The target is bacterial ribonuclease H.

Target sequence: MSANLPHVVIYTDGACDPNPGPGGWAALLHYQGHERILTGSESSTTNNRMELTAAIQALQSLERPYRVDLYTDSAYLQKGITEWLPRWRARQWKRRGGSLANIELWQALDIAAQQHQVSWHWLRGHAGNRYNQRVDQLARQALMGRAPNEGCVPTDRPVGQRAAAEEVRNN

Starting minibinder sequence: SELATDFKELLDELKINIEKGLSEAALQKFIKQLEKMLEEFEPEEKKIMEKKLEKVKKKVEKAHQ

In silico complex, binder last:
């Protein structure tokens, strides 16, 4: 495997309160001793959609291939990445008896992740991990309407969709 | 079968969203989709999947008591 790719460490989190309802997301990117913060919000969404959006935005922000270590406490991302995504690809994203929930976001995540060498790290809660605790706080700050520092995507057009009114089938 | 796999995936998503505290109305839409999928199963498999769904539906009731 190529050890020549630049290395980035990413932490992501999403928040939505009430859920469904207003949501926020955040990513922390650490590269060569520097930190970059990305945040965004949506007025009508779900927690699962914000977790997807955080990962998508973080990976899309990278302008060339990276070796990525991505950390999240999302059980939803864990299930999708480890169990559902391989089968969805094999079936060309088709499924009997209904549409796949959040399919556009899962497809965007799959495409974004394929641009890099991503290793996923599944955290259990926030205890003992300062970066995961910090990204959780940033996601909740974005949810509350506080202005993000940089790299914010406040609209739902690039990757996120306003899903709260329609979301019950998707989440 | 492919249908059984799809049912299990949606059921897993429902379980995750119960733990995340989605409203009963939001969870009921997952349940309605799962119930529609049950009608596509052969009778023996339908009984198996229906029992799985009923177990999760009890969790929804408990979460909103």
């Amino acid at each position: 495997m190529s050890a020549n790719l630049p290395h980035v460490v990413i932490y992501t989190d999403g928040a939505c309160d009430p859920n469904p309802g207003p949501g926020g997301w955040a990513a922390l990117l650490h590269y060569q001793g520097h930190e970059r913060i990305l945040t965004g919000s949506e007025s009508s969404t779900t927690n699962n959609r914000m977790e997807l959006t955080a990962a998508i935005q973080a990976l899309q922000s990278l302008e060339r291939p990276y070796r990525v270590d991505l950390y999240t406490d999302s059980a939803y991302l864990q299930k999708g990445i480890t169990e559902w995504l391989p089968r969805w690809r094999a079936r060309q994203w088709k499924r009997r008896g209904g549409s796949l929930a959040n399919i556009e976001l899962w497809q965007a995540l799959d495409i974004a992740a394929q641009q890099h060498q991503v290793s996923w790290h599944w955290l259990r809660g926030h205890a003992g991990n300062r970066y995961n605790q910090r990204v959780d706080q940033l996601a909740r700050q974005a949810l509350m309407g506080r202005a993000p520092n940089e790299g914010c995507v406040p609209t739902d057009r690039p990757v996120g969709q306003r899903a709260a009114a329609e979301e019950v089938r998707n989440n | 079968s492919e249908l059984a796999t799809d049912f299990k995936e949606l059921l897993d998503e429902l379980k995750i969203n119960i733990e995340k505290g989605l409203s009963e109305a939001a969870l009921q839409k997952f349940i309605k989709q799962l119930e529609k999928m049950l009608e596509e199963f052969e009778p023996e498999e339908k009984k198996i999947m229906e029992k799985k769904l009923e177990k999760v539906k009890k969790k929804v009731e408990k979460a909103h008591q």

Nothing here was measured: all structures and all effects on binding are computed predictions.

The starting design serves as the first reference. L3F puts an aromatic ring near the beginning of the binder's first helix, where leucine only grazes target R96. The variant is predicted to bind far worse, and it has no reliable position on the target. The larger, stiffer ring may not fit beside R96, though so light a contact explains little.

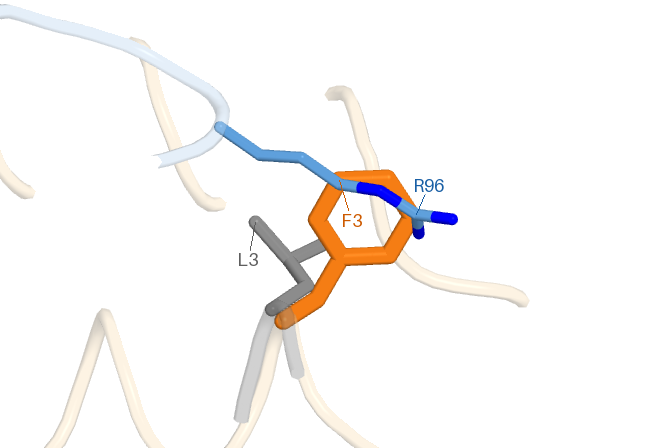
L3F laid onto the reference pose near target R96, with the old side chain gray, the new one orange and target residues blue. These views use one predicted model apiece and draw its polar contacts as dashes; the text goes by what most predictions agree on, which may be fewer bonds.

D6Y replaces a first-helix aspartate that forms a salt bridge with target R91, rests against R95 and hydrogen-bonds to the backbone of R96. The result is a large predicted loss, with no dependable bound structure. A compact carboxylate probably suits this arginine-rich stretch, whereas tyrosine removes the charge and demands much more room.

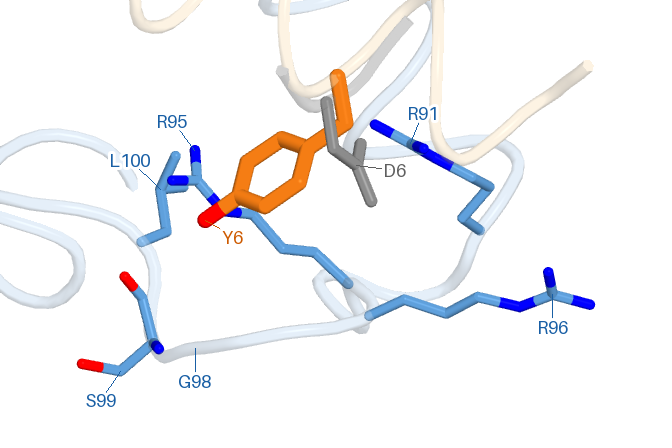
D6Y overlaid on the reference pose, with target R91, R95 and R96.

Midway along the same helix, E13Y changes a glutamate that lies against target Y76. This substitution is predicted to destabilize the complex greatly, and the binder's placement becomes uncertain. Aromatic rings can stack favorably, but any such benefit here seems outweighed by the added bulk or the lost negative charge.

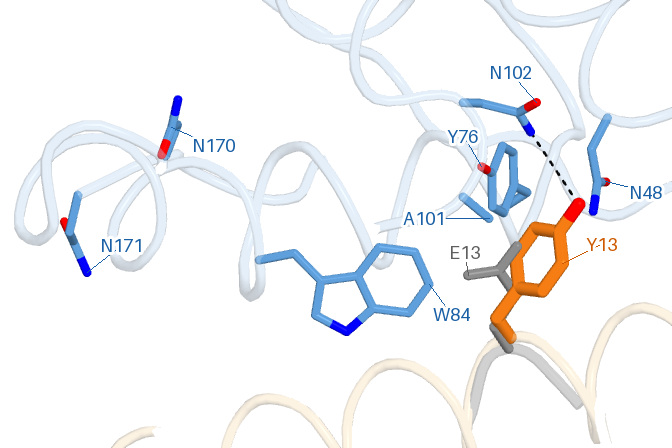
E13Y among target residues including N48, Y76 and W84.

E13K reverses the charge of that glutamate beside target Y76 while keeping a flexible side chain. By the score it is far inferior, and no convincing complex emerges. Since lysine and tyrosine both remove an acid, the binder may need negative charge here, near the target's arginine-rich loop.

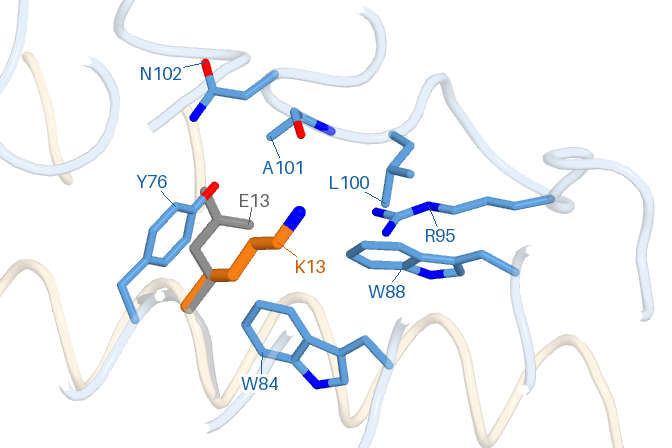
E13K placed on the reference pose, near target Y76, W84 and R95.

L10Q exchanges a first-helix leucine, which just brushes target R95, for a polar amide. The modelled interface deteriorates sharply, leaving no trustworthy contacts to inspect. Glutamine's longer reach may be awkward in this space, but the leucine's faint contact does not account for so large an effect.

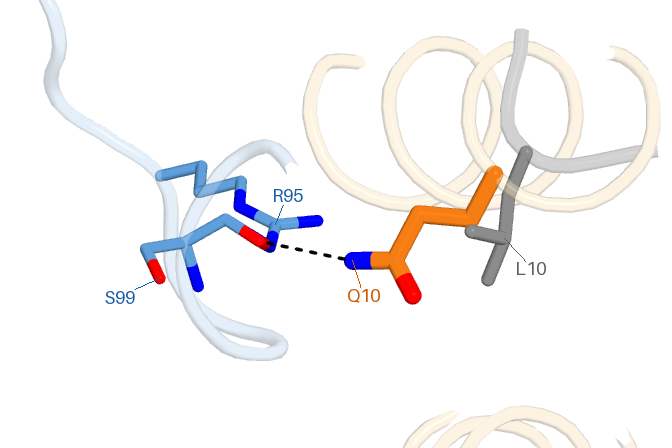
L10Q beside target R95 and S99.

In the binder's second helix, F30M swaps a phenylalanine with no consistent target contact for a flexible methionine. The variant is predicted to bind far better and becomes the reference. Methionine has no lasting contact with the target either, so direct interactions do not explain the gain. One possibility is that it changes how the binder's helices settle together, and thus how they meet the target.

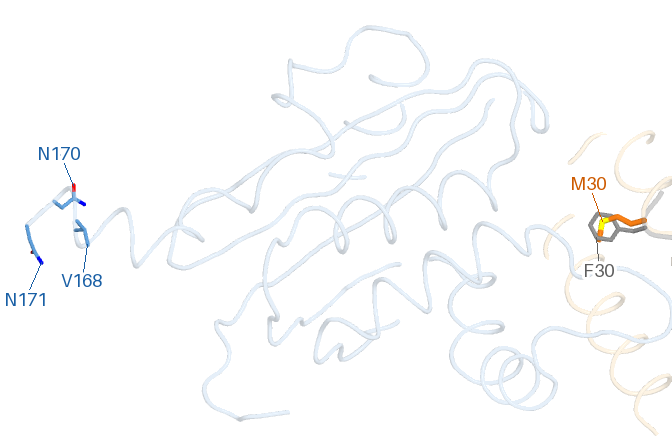
F30M with target V168, N170 and N171.

With M30 in place, K20F alters the end of the first helix. In this reference the lysine lies against target N47, forms a salt bridge with E51 and hydrogen-bonds through its own backbone to N19. The predicted loss is large, and the binder no longer adopts a well-defined bound position. A phenyl ring probably fits poorly among these polar groups, since it offers them neither charge nor ordinary hydrogen bonds.

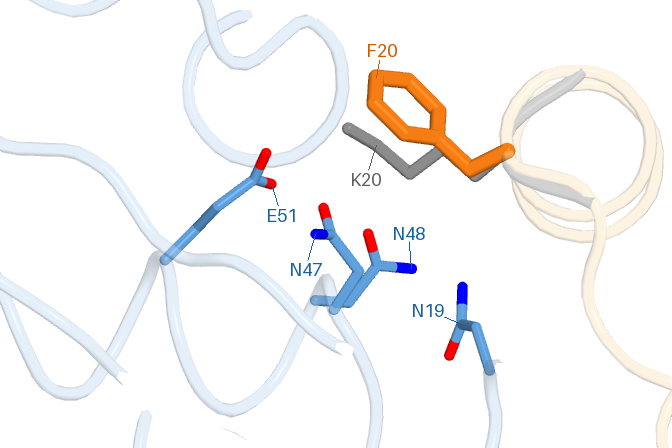
K20F superimposed on the reference pose, with target N19, N47, N48 and E51.

E2A trims a glutamate at the start of the first helix that leans on target R91 and pairs with its charge. It is predicted to destabilize the complex severely, and no reliable arrangement remains. Losing the salt bridge is a plausible cause, and acidic residues also tend to stabilize the amino end of a helix.

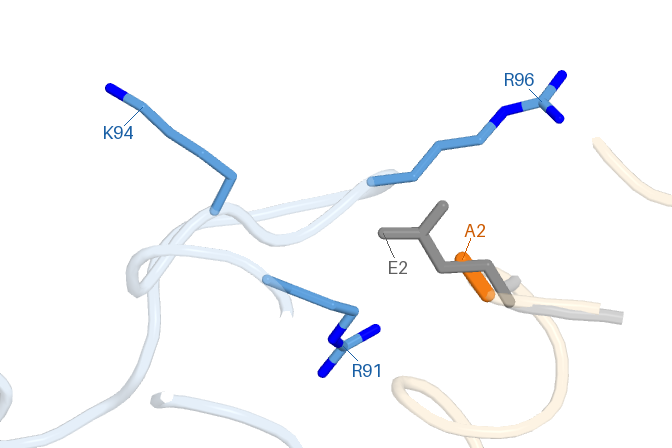
E2A on the reference pose, alongside target R91, K94 and R96.

K20Q gives a neutral amide to the binder position that contacts target N19, N47 and E51. The modelled interface improves, and this variant becomes the reference, carrying F30M with it. Glutamine gives up the salt bridge but keeps the backbone bond to N19 and the packing against N47, to which it adds a hydrogen bond. Elsewhere, binder L10 settles against target R95 and binder Q33 bonds to the backbone of target G97, while binder E13 leaves target Y76. Taken with K20F, this suggests that hydrogen bonding matters more here than positive charge.

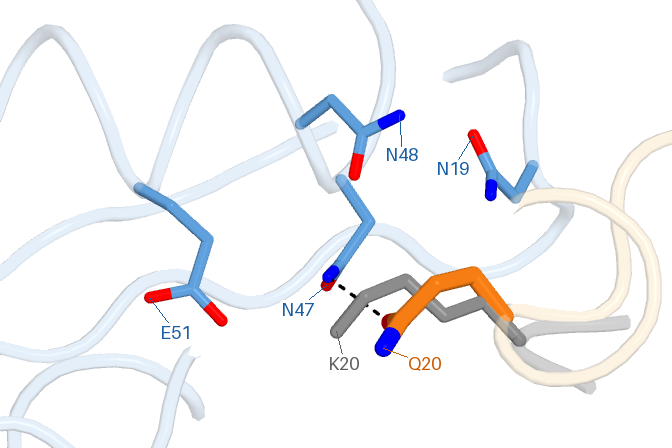
K20Q amid target N19, N47, N48 and E51.

E9I makes a first-helix position hydrophobic. The glutamate rests on target W84, hydrogen-bonds to W88 and forms salt bridges with R87 and R95. Predicted binding is essentially unchanged, so the reference keeps E9. Isoleucine retains only the W84 contact, and binder L10 loses its packing against target R95. Hydrophobic contact with the tryptophan may compensate for the polar bonds, which are often worth little when water competes for them.

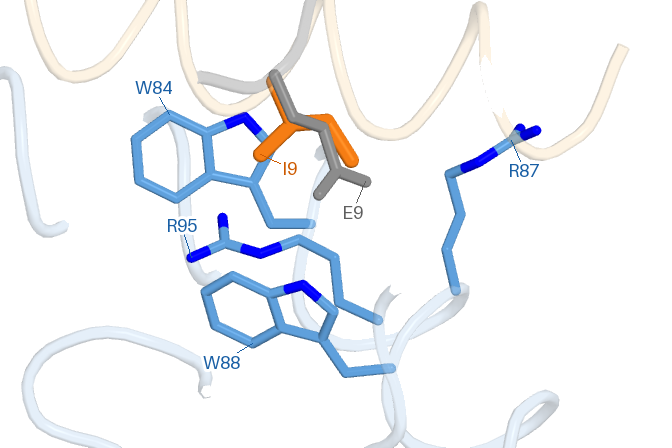
E9I facing target W84, R87, W88 and R95.

Further along the first helix, I16S puts a small hydroxyl side chain where isoleucine nestles against target Y76, K79 and W84. The variant is far inferior by the score and cannot be placed on the target with confidence. The two rings and the hydrocarbon stem of the lysine offer a nonpolar surface that serine is probably too small and polar to cover.

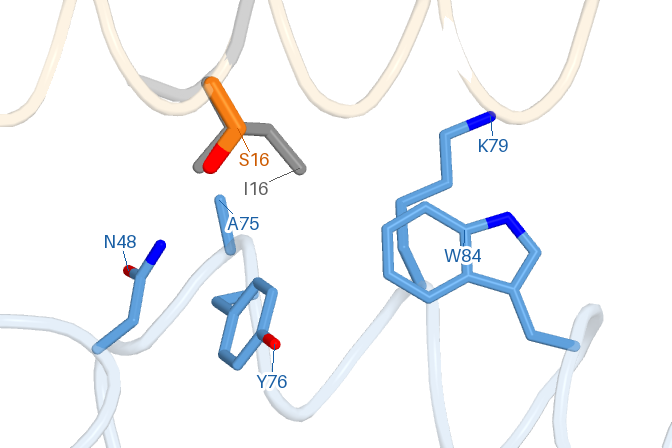
I16S laid over the reference pose, with target Y76, K79 and W84.

L22K introduces a charge in the loop between the binder's helices, where leucine touches target N19 and N171. It is predicted to bind worse. Lysine stays against N19 but contacts target T46 in place of N171. The branched leucine may fill this space better than a flexible chain whose charge finds no partner.

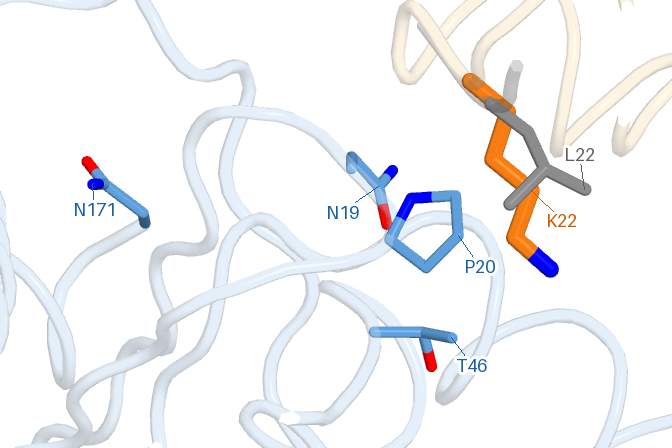
L22K near target N19, P20, T46 and N171.

E13D shortens the binder's glutamate by one carbon while preserving its charge. In the current reference, that glutamate lies on target W84 and forms a salt bridge with R95. A large predicted loss follows, with no credible bound structure. Charge alone therefore seems insufficient. Together with the tyrosine and lysine variants, this points to a need for both acidity and reach, although aspartate's weaker tendency to form helices may contribute.

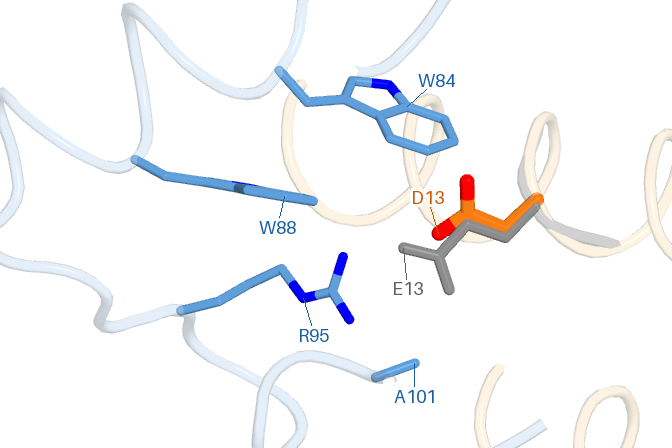
E13D set on the reference pose, beside target W84, W88 and R95.

L10S places a small polar residue in the first helix, where leucine now presses against target R95. The substitution is predicted to stabilize the complex, and it joins F30M and K20Q in the reference. Serine hydrogen-bonds to R95, binder D6 gains backbone-mediated hydrogen bonds with target R95 and G97, and binder M30 reaches target N171. Binder E13 loses its salt bridge to R95, and binder Q33 its bond to G97. A short side chain may let the target loop draw closer in a way glutamine could not, though L10Q was made in a different reference.

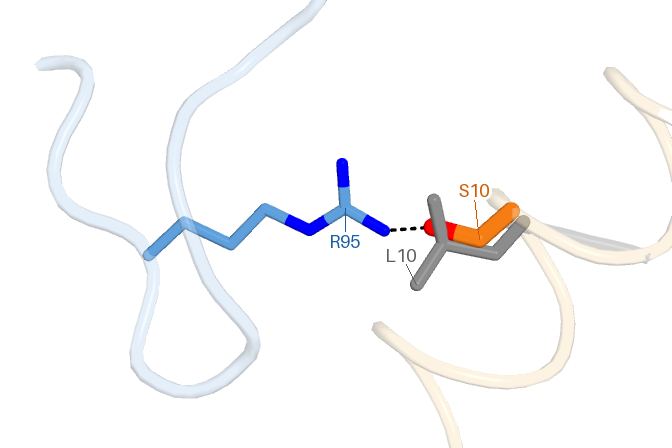
L10S next to target R95.

I16N substitutes a polar amide of similar size for the isoleucine that now sits against target Y76 and K79. The modelled interface deteriorates greatly, and the binding geometry is left unresolved. Because asparagine and serine both fare badly, this position probably needs nonpolar character as well as volume.

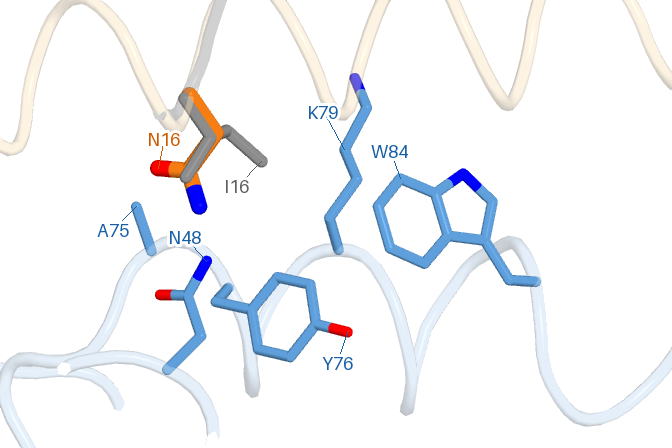
I16N overlaid on the reference pose, near target Y76, K79 and W84.

E9I is now made in the reference containing S10, where the glutamate contacts target W84, pairs with R87 and hydrogen-bonds to W88. The two designs are about level by the score, and E9 stays. Isoleucine again keeps only W84, which binder D12 and E13 now also touch. Meanwhile binder D6 loses its bond to target G97, binder D12 its packing against target K79, and binder Q33 a bond to target R169. Extra packing around the tryptophan may offset these losses.

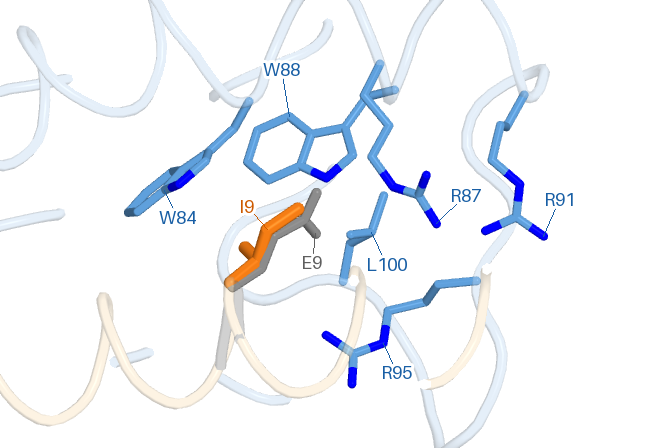
E9I with target residues including W84, R87, W88 and R91.

On the second helix, M37T puts a shorter, branched residue where methionine lies against target G97. There is no appreciable predicted gain or loss, and the reference retains methionine. Threonine only skims G97, which suggests that close packing here contributes little.

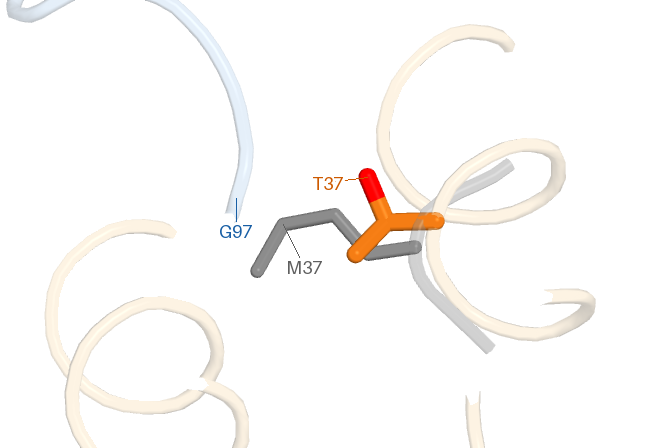
M37T opposite target G97.

I16M keeps a hydrophobic residue at the binder position touching target Y76 and K79, but removes its branch. The variant is predicted to bind far worse and is not carried forward. Methionine still contacts both residues, while in the second helix binder M30 parts from target N171 and binder Q33 loses its hydrogen bond to target R169. The local contacts do not explain the loss. Isoleucine's compact nonpolar shape, which none of the three replacements reproduces, may set how the whole binder sits.

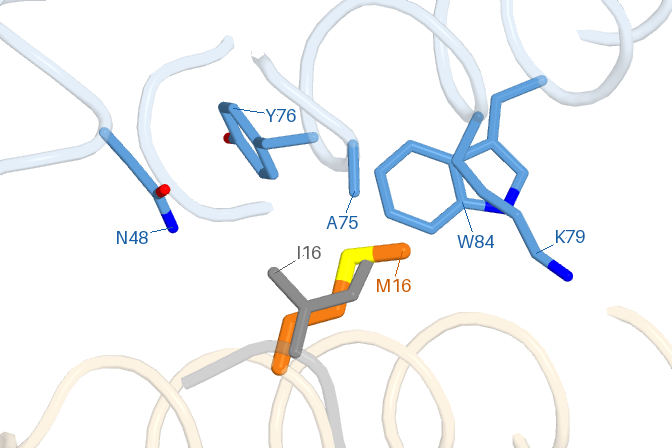
I16M among target A75, Y76, K79 and W84.

The best design overall combines F30M, K20Q and L10S. It is predicted to bind far better than the starting design, and its interface is modelled with confidence.

Final sequence: SELATDFKESLDELKINIEQGLSEAALQKMIKQLEKMLEEFEPEEKKIMEKKLEKVKKKVEKAHQ

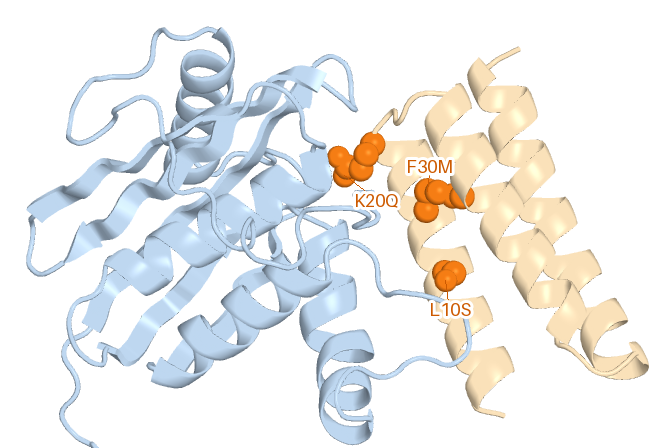
The whole final complex, with the target pale blue, the binder pale orange and the side chains from L10S, K20Q and F30M as orange spheres.

For this target, the predictions favor a binder whose first helix carries most of the interface, with acidic residues facing the target's basic ones. Binder D6 pairs with target R91 and bonds to the loop from R95 to G97, with a small hydrogen-bonding serine beside it at position 10. Binder D12 pairs with target K79, though it was never varied. Glutamate is preferred at binder positions 2 and 13, even though neither holds a steady contact in the final model. At position 16, against target Y76 and K79, isoleucine is favored over both polar residues and methionine.

Near target N19, the predictions favor a neutral amide at binder position 20 and leucine over lysine at 22. In the second helix, methionine is preferred to phenylalanine at 30, perhaps for indirect reasons. Positions 9 and 37 are more forgiving, accepting isoleucine and threonine respectively. The changes to avoid in the binder are aromatic rings at 3, 6, 13 and 20, glutamine at 10, removing the acid at 2, shortening or reversing the acid at 13, and giving up the branched hydrophobic side chain at 16.